# Designing a minibinder against an Enterococcus faecalis protein

The target was a 5-bromo-4-chloroindolyl phosphate hydrolysis family protein from Enterococcus faecalis, possibly a single domain of it.

Target sequence: LRRYKKIVKKTYIISYNELTNKSRNLKKIEQVELGVASAKGIFKHLVKYPEAITHFSDFLYHKVPEILRASERFLSIKEDKLSTEEITLATNGILSTIRVLSESITDDYEKLVSEASEEISLSKKLVERKNG

Starting binder: DEEEAADILQKILAEAPKLIEEVEYAYEKAKESGELDPSGIKKALKTLYKAVIALLYILFGILEAAIDEDDEDEEEDDD

Structure prediction before any mutation:
């Protein structure tokens, strides 16, 4: 786990700091990063409340496997002797897939945050009544 | 290091499907018994979380670098 964290940190810093002068790619980067943060939020929620798995079955059993599939396709590109055009098309397809998944995962997380915010507000009102 | 990243990615891909199956199995067993075992499911979810997030970061960083040219580390491994 620590080795992948080192590689992810290295790649991530390069993506953000070195590419800020390419504004159109920055928007694509921001979209995927929001999806990553959203996935983190969903997983943290599921770890805290495992009973919520039924509400995130599409995330766990469809979207996560699609991430695995994109990873497998990337490894296949590296192992196969493909032409430059074939590599470019495959890479762009994988990136497009990840962007679409990121947007979908962000939508899932926004629904979760909206529901959690309502619950916190209701709990706060109950506490205020009891104290007051 | 592209070779190290690919090796780590391959190790994660070997483990992640098993973790998904473990979550499914633990959830289905909990439904059969009528009670969720939160500790087993939490452990599997934590491991799956780390794996999936690592995959997303590695995939995006590698693909972005391949498209936009990463000057700092890929110059040494440029084929």

Every structure and effect on binding described here was computed, not measured.

## Around target Tyr61 and Val32

The first mutant, I20L/K50R, was expected to reduce affinity sharply. In the starting design, Ile20 of the binder's first helix lay against target Tyr61, Val64 and Pro65, while Lys50 of its second helix touched target Leu1. The mutant could not be placed reliably on the target, and these contacts did not explain why two conservative replacements cost so much. The starting design remained the incumbent, the best design so far.

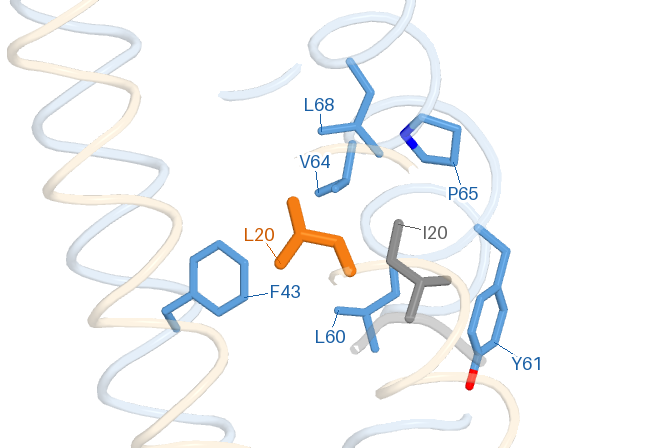
I20L near target Tyr61, Val64 and Pro65, with the old side chain in gray, the new one in orange and target residues in blue. Dashes in these pictures mark polar contacts in a single prediction; the discussion ignores those that don't recur across predictions.

F60Q was computed to be strongly unfavorable and was dropped. Binder Phe60, in the second helix, had covered target Ile29 and Val32, but glutamine left the binding mode uncertain. A polar amide gives up its hydrogen bonds to water when buried against aliphatic side chains, so this patch probably required a nonpolar partner.

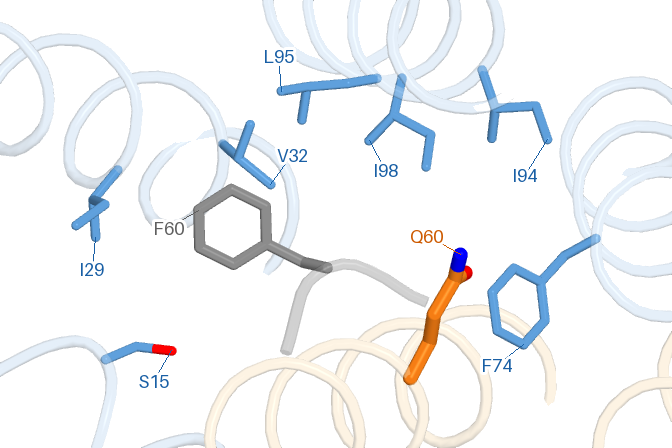
F60Q near target Ile29, Val32 and Leu95.

I20L/F60L was expected to enhance affinity and became the incumbent. The binder shifted: its Leu20 rested on target Val64, its Leu60 met target Val32 and Glu33, and its Leu63 reached target Ile29. Leucine at position 60 kept the hydrophobic character with less bulk, which may have let the helix settle differently, although neither replacement was tested alone. The return of Leu20 also cast suspicion on K50R for the earlier loss.

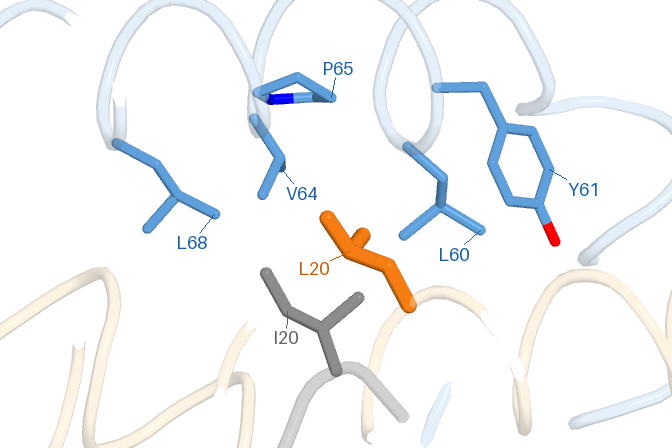
I20L beside target Tyr61, Val64 and Pro65.

Computed to be unfavorable, E24D/L60F was set aside. Binder Glu24, in the first helix, had both touched target Tyr61 and formed a backbone hydrogen bond with it; the shorter aspartate kept only the packing. The restored binder Phe60 added target Val36 to Val32 and Glu33, and in the shifted pose binder Gln10 met target Leu75 and hydrogen-bonded to Glu79. The lost bond or the bulkier ring may have outweighed these gains.

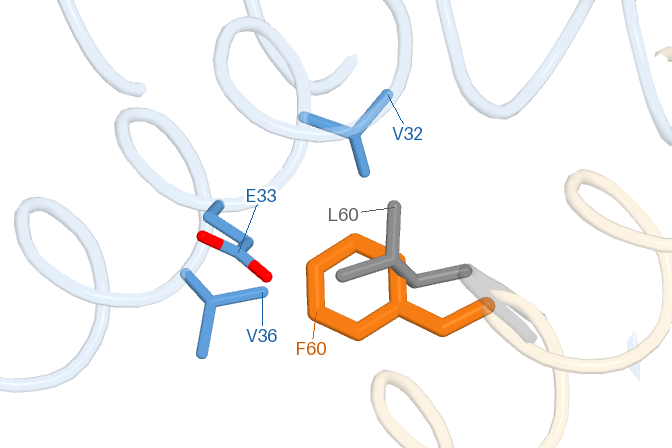
L60F beside target Val32, Glu33 and Val36.

## The binder's first helix

K31E was expected to reduce affinity greatly, so the incumbent stood. Binder Lys31 had no consistent partner on the target, yet the mutant had no dependable pose, a result the contacts did not account for. One possibility was that reversing the charge on an already acidic binder brought repulsion from nearby target Glu51.

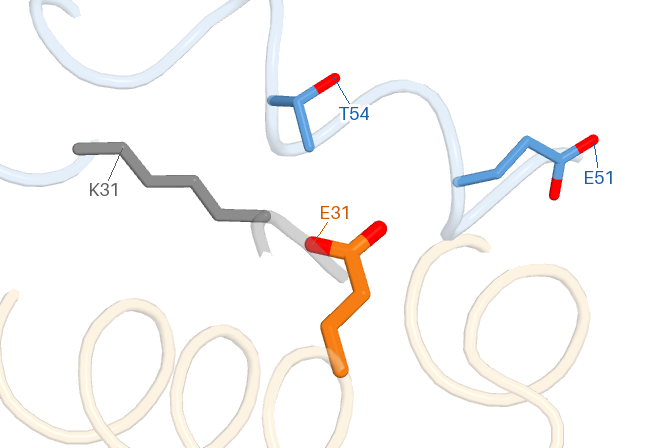
K31E near target Glu51 and Thr54.

L13F/K42R was computed to be highly unfavorable and was discarded. Binder Leu13 had fitted against target Leu68, Ser71 and Glu72, and binder Lys42, in the second helix, against target Pro50. No convincing complex emerged for the mutant. A rigid ring may have been too large for the leucine's site, but this pair alone could not assign the blame.

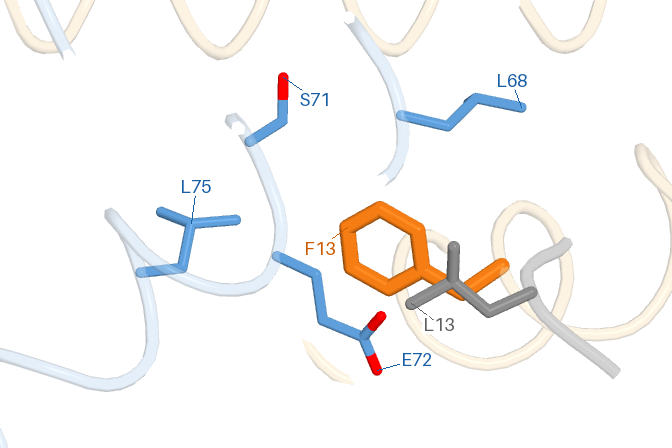
L13F with target Leu68, Ser71, Glu72 and Leu75.

The single replacement E24R was expected to enhance affinity and was carried forward. Binder Arg24 kept both the packing and the backbone hydrogen bond with target Tyr61, while farther away binder Glu2 regained a salt bridge to target Lys78. Arginine offers a long aliphatic stem to an aromatic ring and also made the binder less negative. Either might have helped, since the local contacts were unchanged.

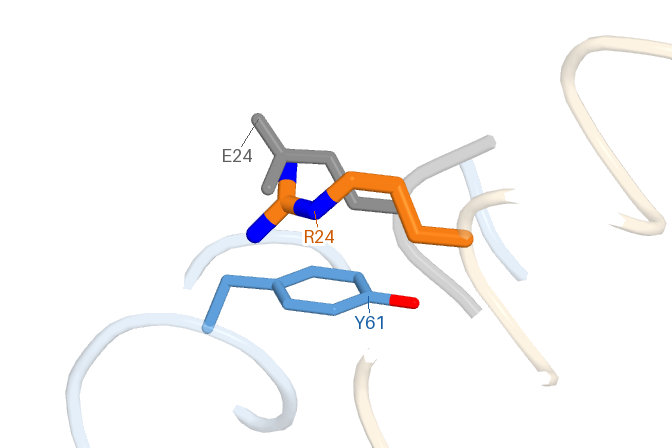
E24R beside target Tyr61.

## The packing faces of both helices

I53V/D77E left predicted affinity about the same and was not retained. In the binder's second helix, Ile53 had touched target Ala39 and Lys40, whereas the smaller valine reached only Lys40. Binder residue 77, in the acidic tail, made no lasting contact in either form. The missing methyl group appeared to matter little.

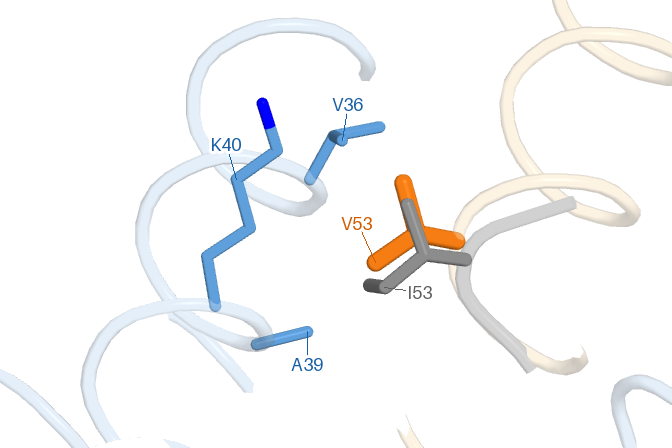
I53V with target Val36, Ala39 and Lys40.

V23Y/E74Q was computed to be unfavorable, leaving the incumbent in place. Binder Val23, in the first helix, had only grazed target Ile53 and Tyr61; tyrosine pressed against both and against target Leu60. However, binder Leu20 lost its contact with target Tyr61, and binder Arg24 lost its backbone hydrogen bond there. As binder residue 74 merely brushed target Asn21 before and after, crowding by the new ring seemed the likelier cause.

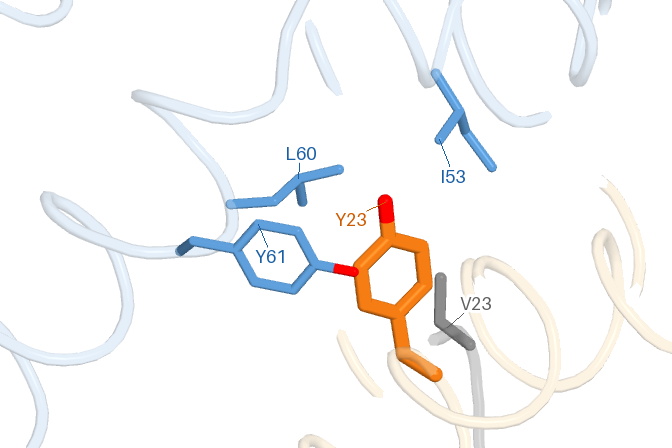
V23Y with target Ile53, Leu60 and Tyr61.

A reduction in affinity was expected for L55Q/Y57W, which was also dropped. In the second helix, binder Leu55 had touched target Ile67; glutamine added Leu68 and Ser71, hydrogen-bonding to the serine. Binder Tyr57 had lain on target Val36 and Lys40 and hydrogen-bonded to the lysine, but tryptophan scarcely reached Val36. As the pose moved, binder Leu9 and Tyr27 found new partners, and binder Tyr49 left target Lys44. Both the lost tyrosine interactions and a polar group among hydrophobic residues were plausible costs.

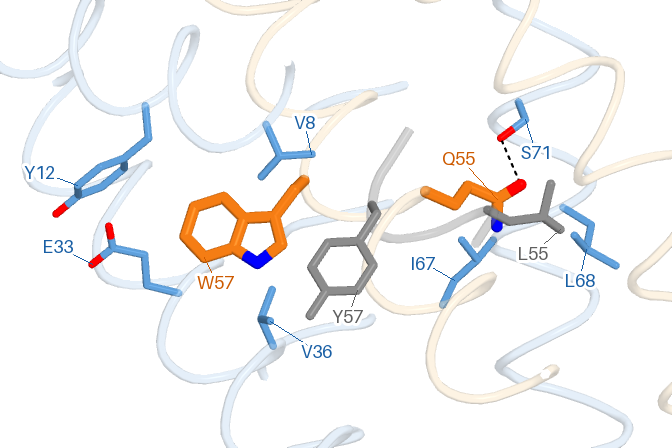
L55Q/Y57W with target Val36, Ile67, Leu68 and Ser71.

L13Y/L36K was expected to reduce affinity and was not kept. Binder Tyr13 retained target Leu68 and Glu72 and formed a hydrogen bond to the glutamate, but lost Ser71; binder Leu55 picked up target Leu68. In the loop between the binder's helices, Leu36 had touched target Glu51, whereas lysine found no stable partner despite its opposite charge. Both aromatic replacements at position 13 had now appeared in poorer mutants, suggesting, without proving, a preference for leucine.

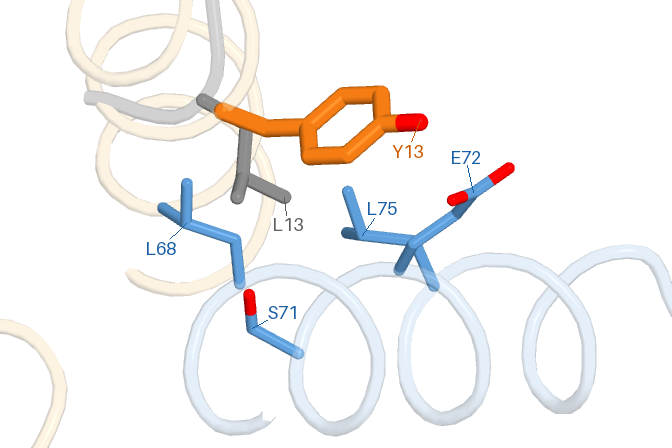
L13Y with target Leu68, Ser71, Glu72 and Leu75.

## The loop and the far end of the second helix

L36F/I62A was computed to be favorable and became the new incumbent. Binder Phe36 lay on target Pro50 instead of Glu51, and aromatic rings often stack well on proline. In the second helix, binder Ala62 still touched target Phe74, as isoleucine had, while binder Leu59 gained contact with Phe74 and binder Leu45 with Pro50. The ring, the room freed by alanine, or both may have improved the fit.

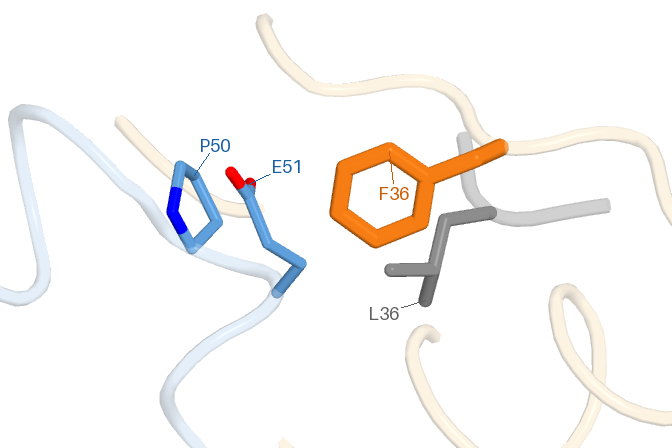
L36F beside target Pro50 and Glu51.

D70L was computed to be neutral and was not adopted. Binder Asp70, late in the second helix, had no regular contact, and leucine only skimmed target Asn25. A hydrophobic side chain presumably had little to bury at this polar edge.

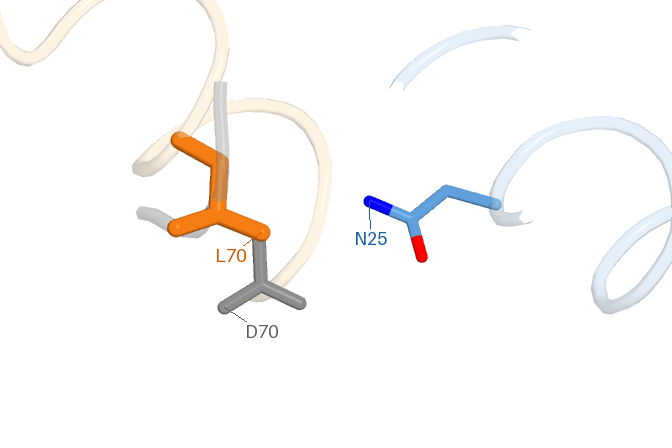
D70L near target Asn25.

Affinity was expected to rise with L55V/E74G/D78N, and all three replacements were carried forward. Binder Val55 kept target Ile67 but gave up Ser71, which binder Leu59 then touched. Binder Leu13 also lost target Ser71, and binder Pro17 lost target Leu68. Binder residues 74 and 78 stayed clear of the target, though their replacement removed two negative charges. A compact nonpolar side chain or the lower charge might have helped, but the contacts offered no clear explanation.

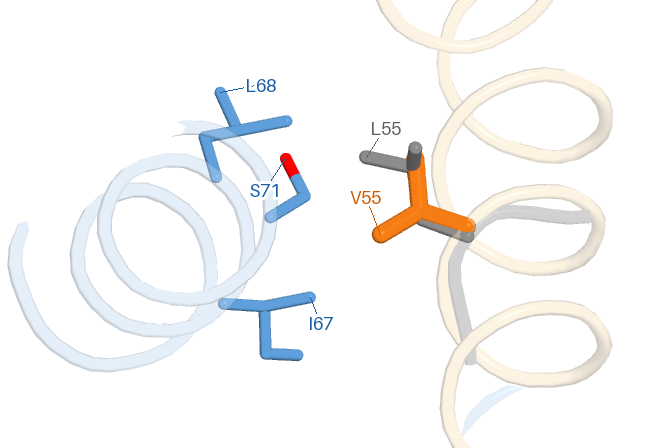
L55V with target Ile67, Leu68 and Ser71.

No appreciable change in affinity was expected from Q10E/D71E/E76Q, so the incumbent stayed. Binder Gln10, in the first helix, had lightly touched target Leu75 and Glu79; glutamate put a like charge near the latter. Binder Glu71 formed a hydrogen bond to target Asn25, which aspartate had only grazed, and binder residue 76 remained free. These peripheral effects were probably small or offsetting.

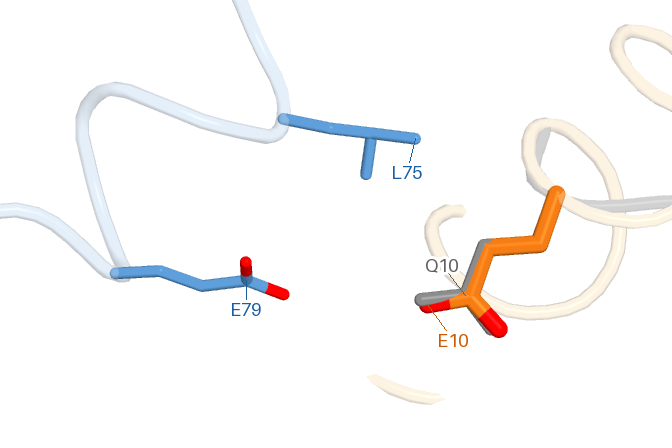
Q10E near target Leu75 and Glu79.

## Around target Val47, Pro50 and Leu95

K46E made little difference to predicted affinity and was passed over. Lysine and glutamate at this position in the binder's second helix both leaned on target Val47. The contact presumably depended on the carbon stem of the side chain rather than its charge.

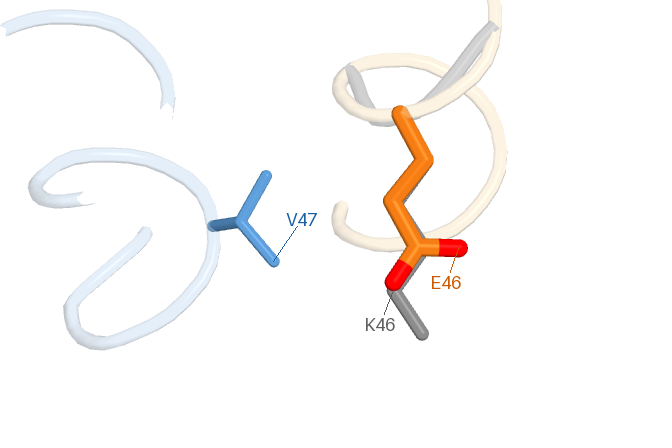
K46E beside target Val47.

K42R/L63I was computed to be roughly neutral and did not displace the incumbent. Binder Arg42 kept the lysine's contacts with target Val47 and Pro50 and added hydrogen bonds to the backbone of target Val47 and Lys48. Binder Ile63 held target Val32 and Leu95 but lost Ile29, so a gain may have balanced a loss. That arginine was tolerated here pointed toward L13F as the main liability in L13F/K42R.

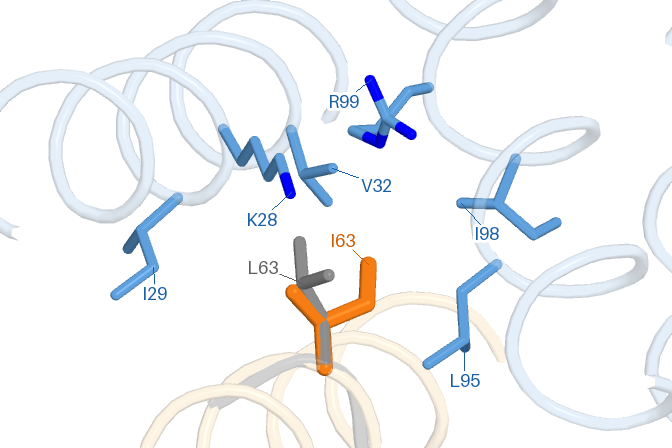
L63I with target Ile29, Val32 and Leu95.

I41M was expected to leave affinity essentially unchanged and was not kept. Binder Ile41, early in the second helix, had touched target Pro50, and the longer methionine also reached target Ile53. Binder Leu45 meanwhile lost target Val47, so packing seemed to have been redistributed rather than improved.

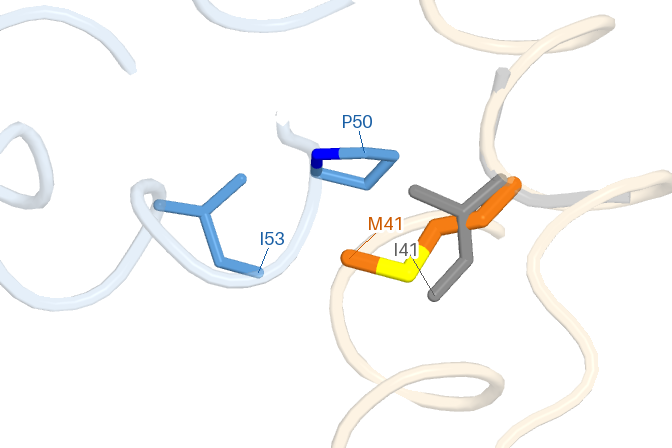
I41M with target Pro50 and Ile53.

## The complete interface

The best design carried I20L/E24R/L36F/L55V/F60L/I62A/E74G/D78N. It was expected to bind much more strongly than the starting design, and its interface was predicted with confidence.

Final binder: DEEEAADILQKILAEAPKLLEEVRYAYEKAKESGEFDPSGIKKALKTLYKAVIAVLYILLGALEAAIDEDDEDGEEDND

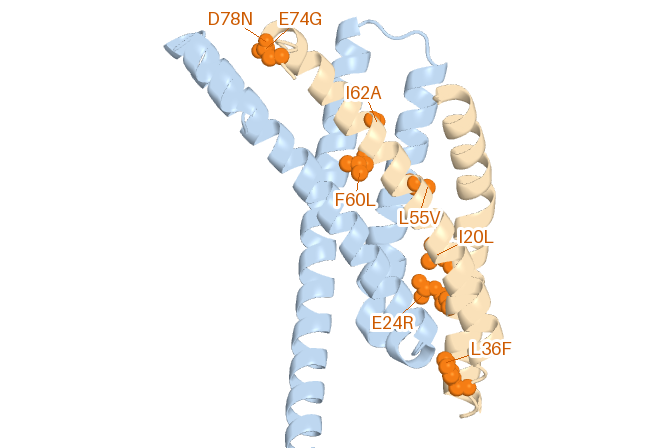
The final complex, with the target in pale blue, the binder in pale orange and side chains that differ from the start as orange spheres.

The predictions favored a long, mostly nonpolar interface built from modestly sized side chains. On the binder's second helix, these were Val52, Val55 and Leu56 against target Val64 and Ile67; Leu59 and Ala62 against target Phe74; and Leu60 and Leu63 against the patch around target Val32. On its first helix, they were Leu13 against target Leu68, and Leu20 with a long Arg24 against target Tyr61.

Aromatic residues suited particular sites in the models: binder Phe36 on target Pro50, Tyr49 on target Phe43, and Tyr57 hydrogen-bonded to target Lys40. Binder positions 41, 42, 46, 53 and 63 appeared to tolerate some variation.

The predictions argued most directly against glutamine at binder position 60 and glutamate at 31. Less certainly, because these came with other replacements, they disfavored rings at 13 and 23, aspartate at 24, lysine at 36, arginine at 50, glutamine at 55 and tryptophan at 57. An added hydrogen bond or contact did not reliably raise predicted affinity, particularly when existing packing was lost along the way.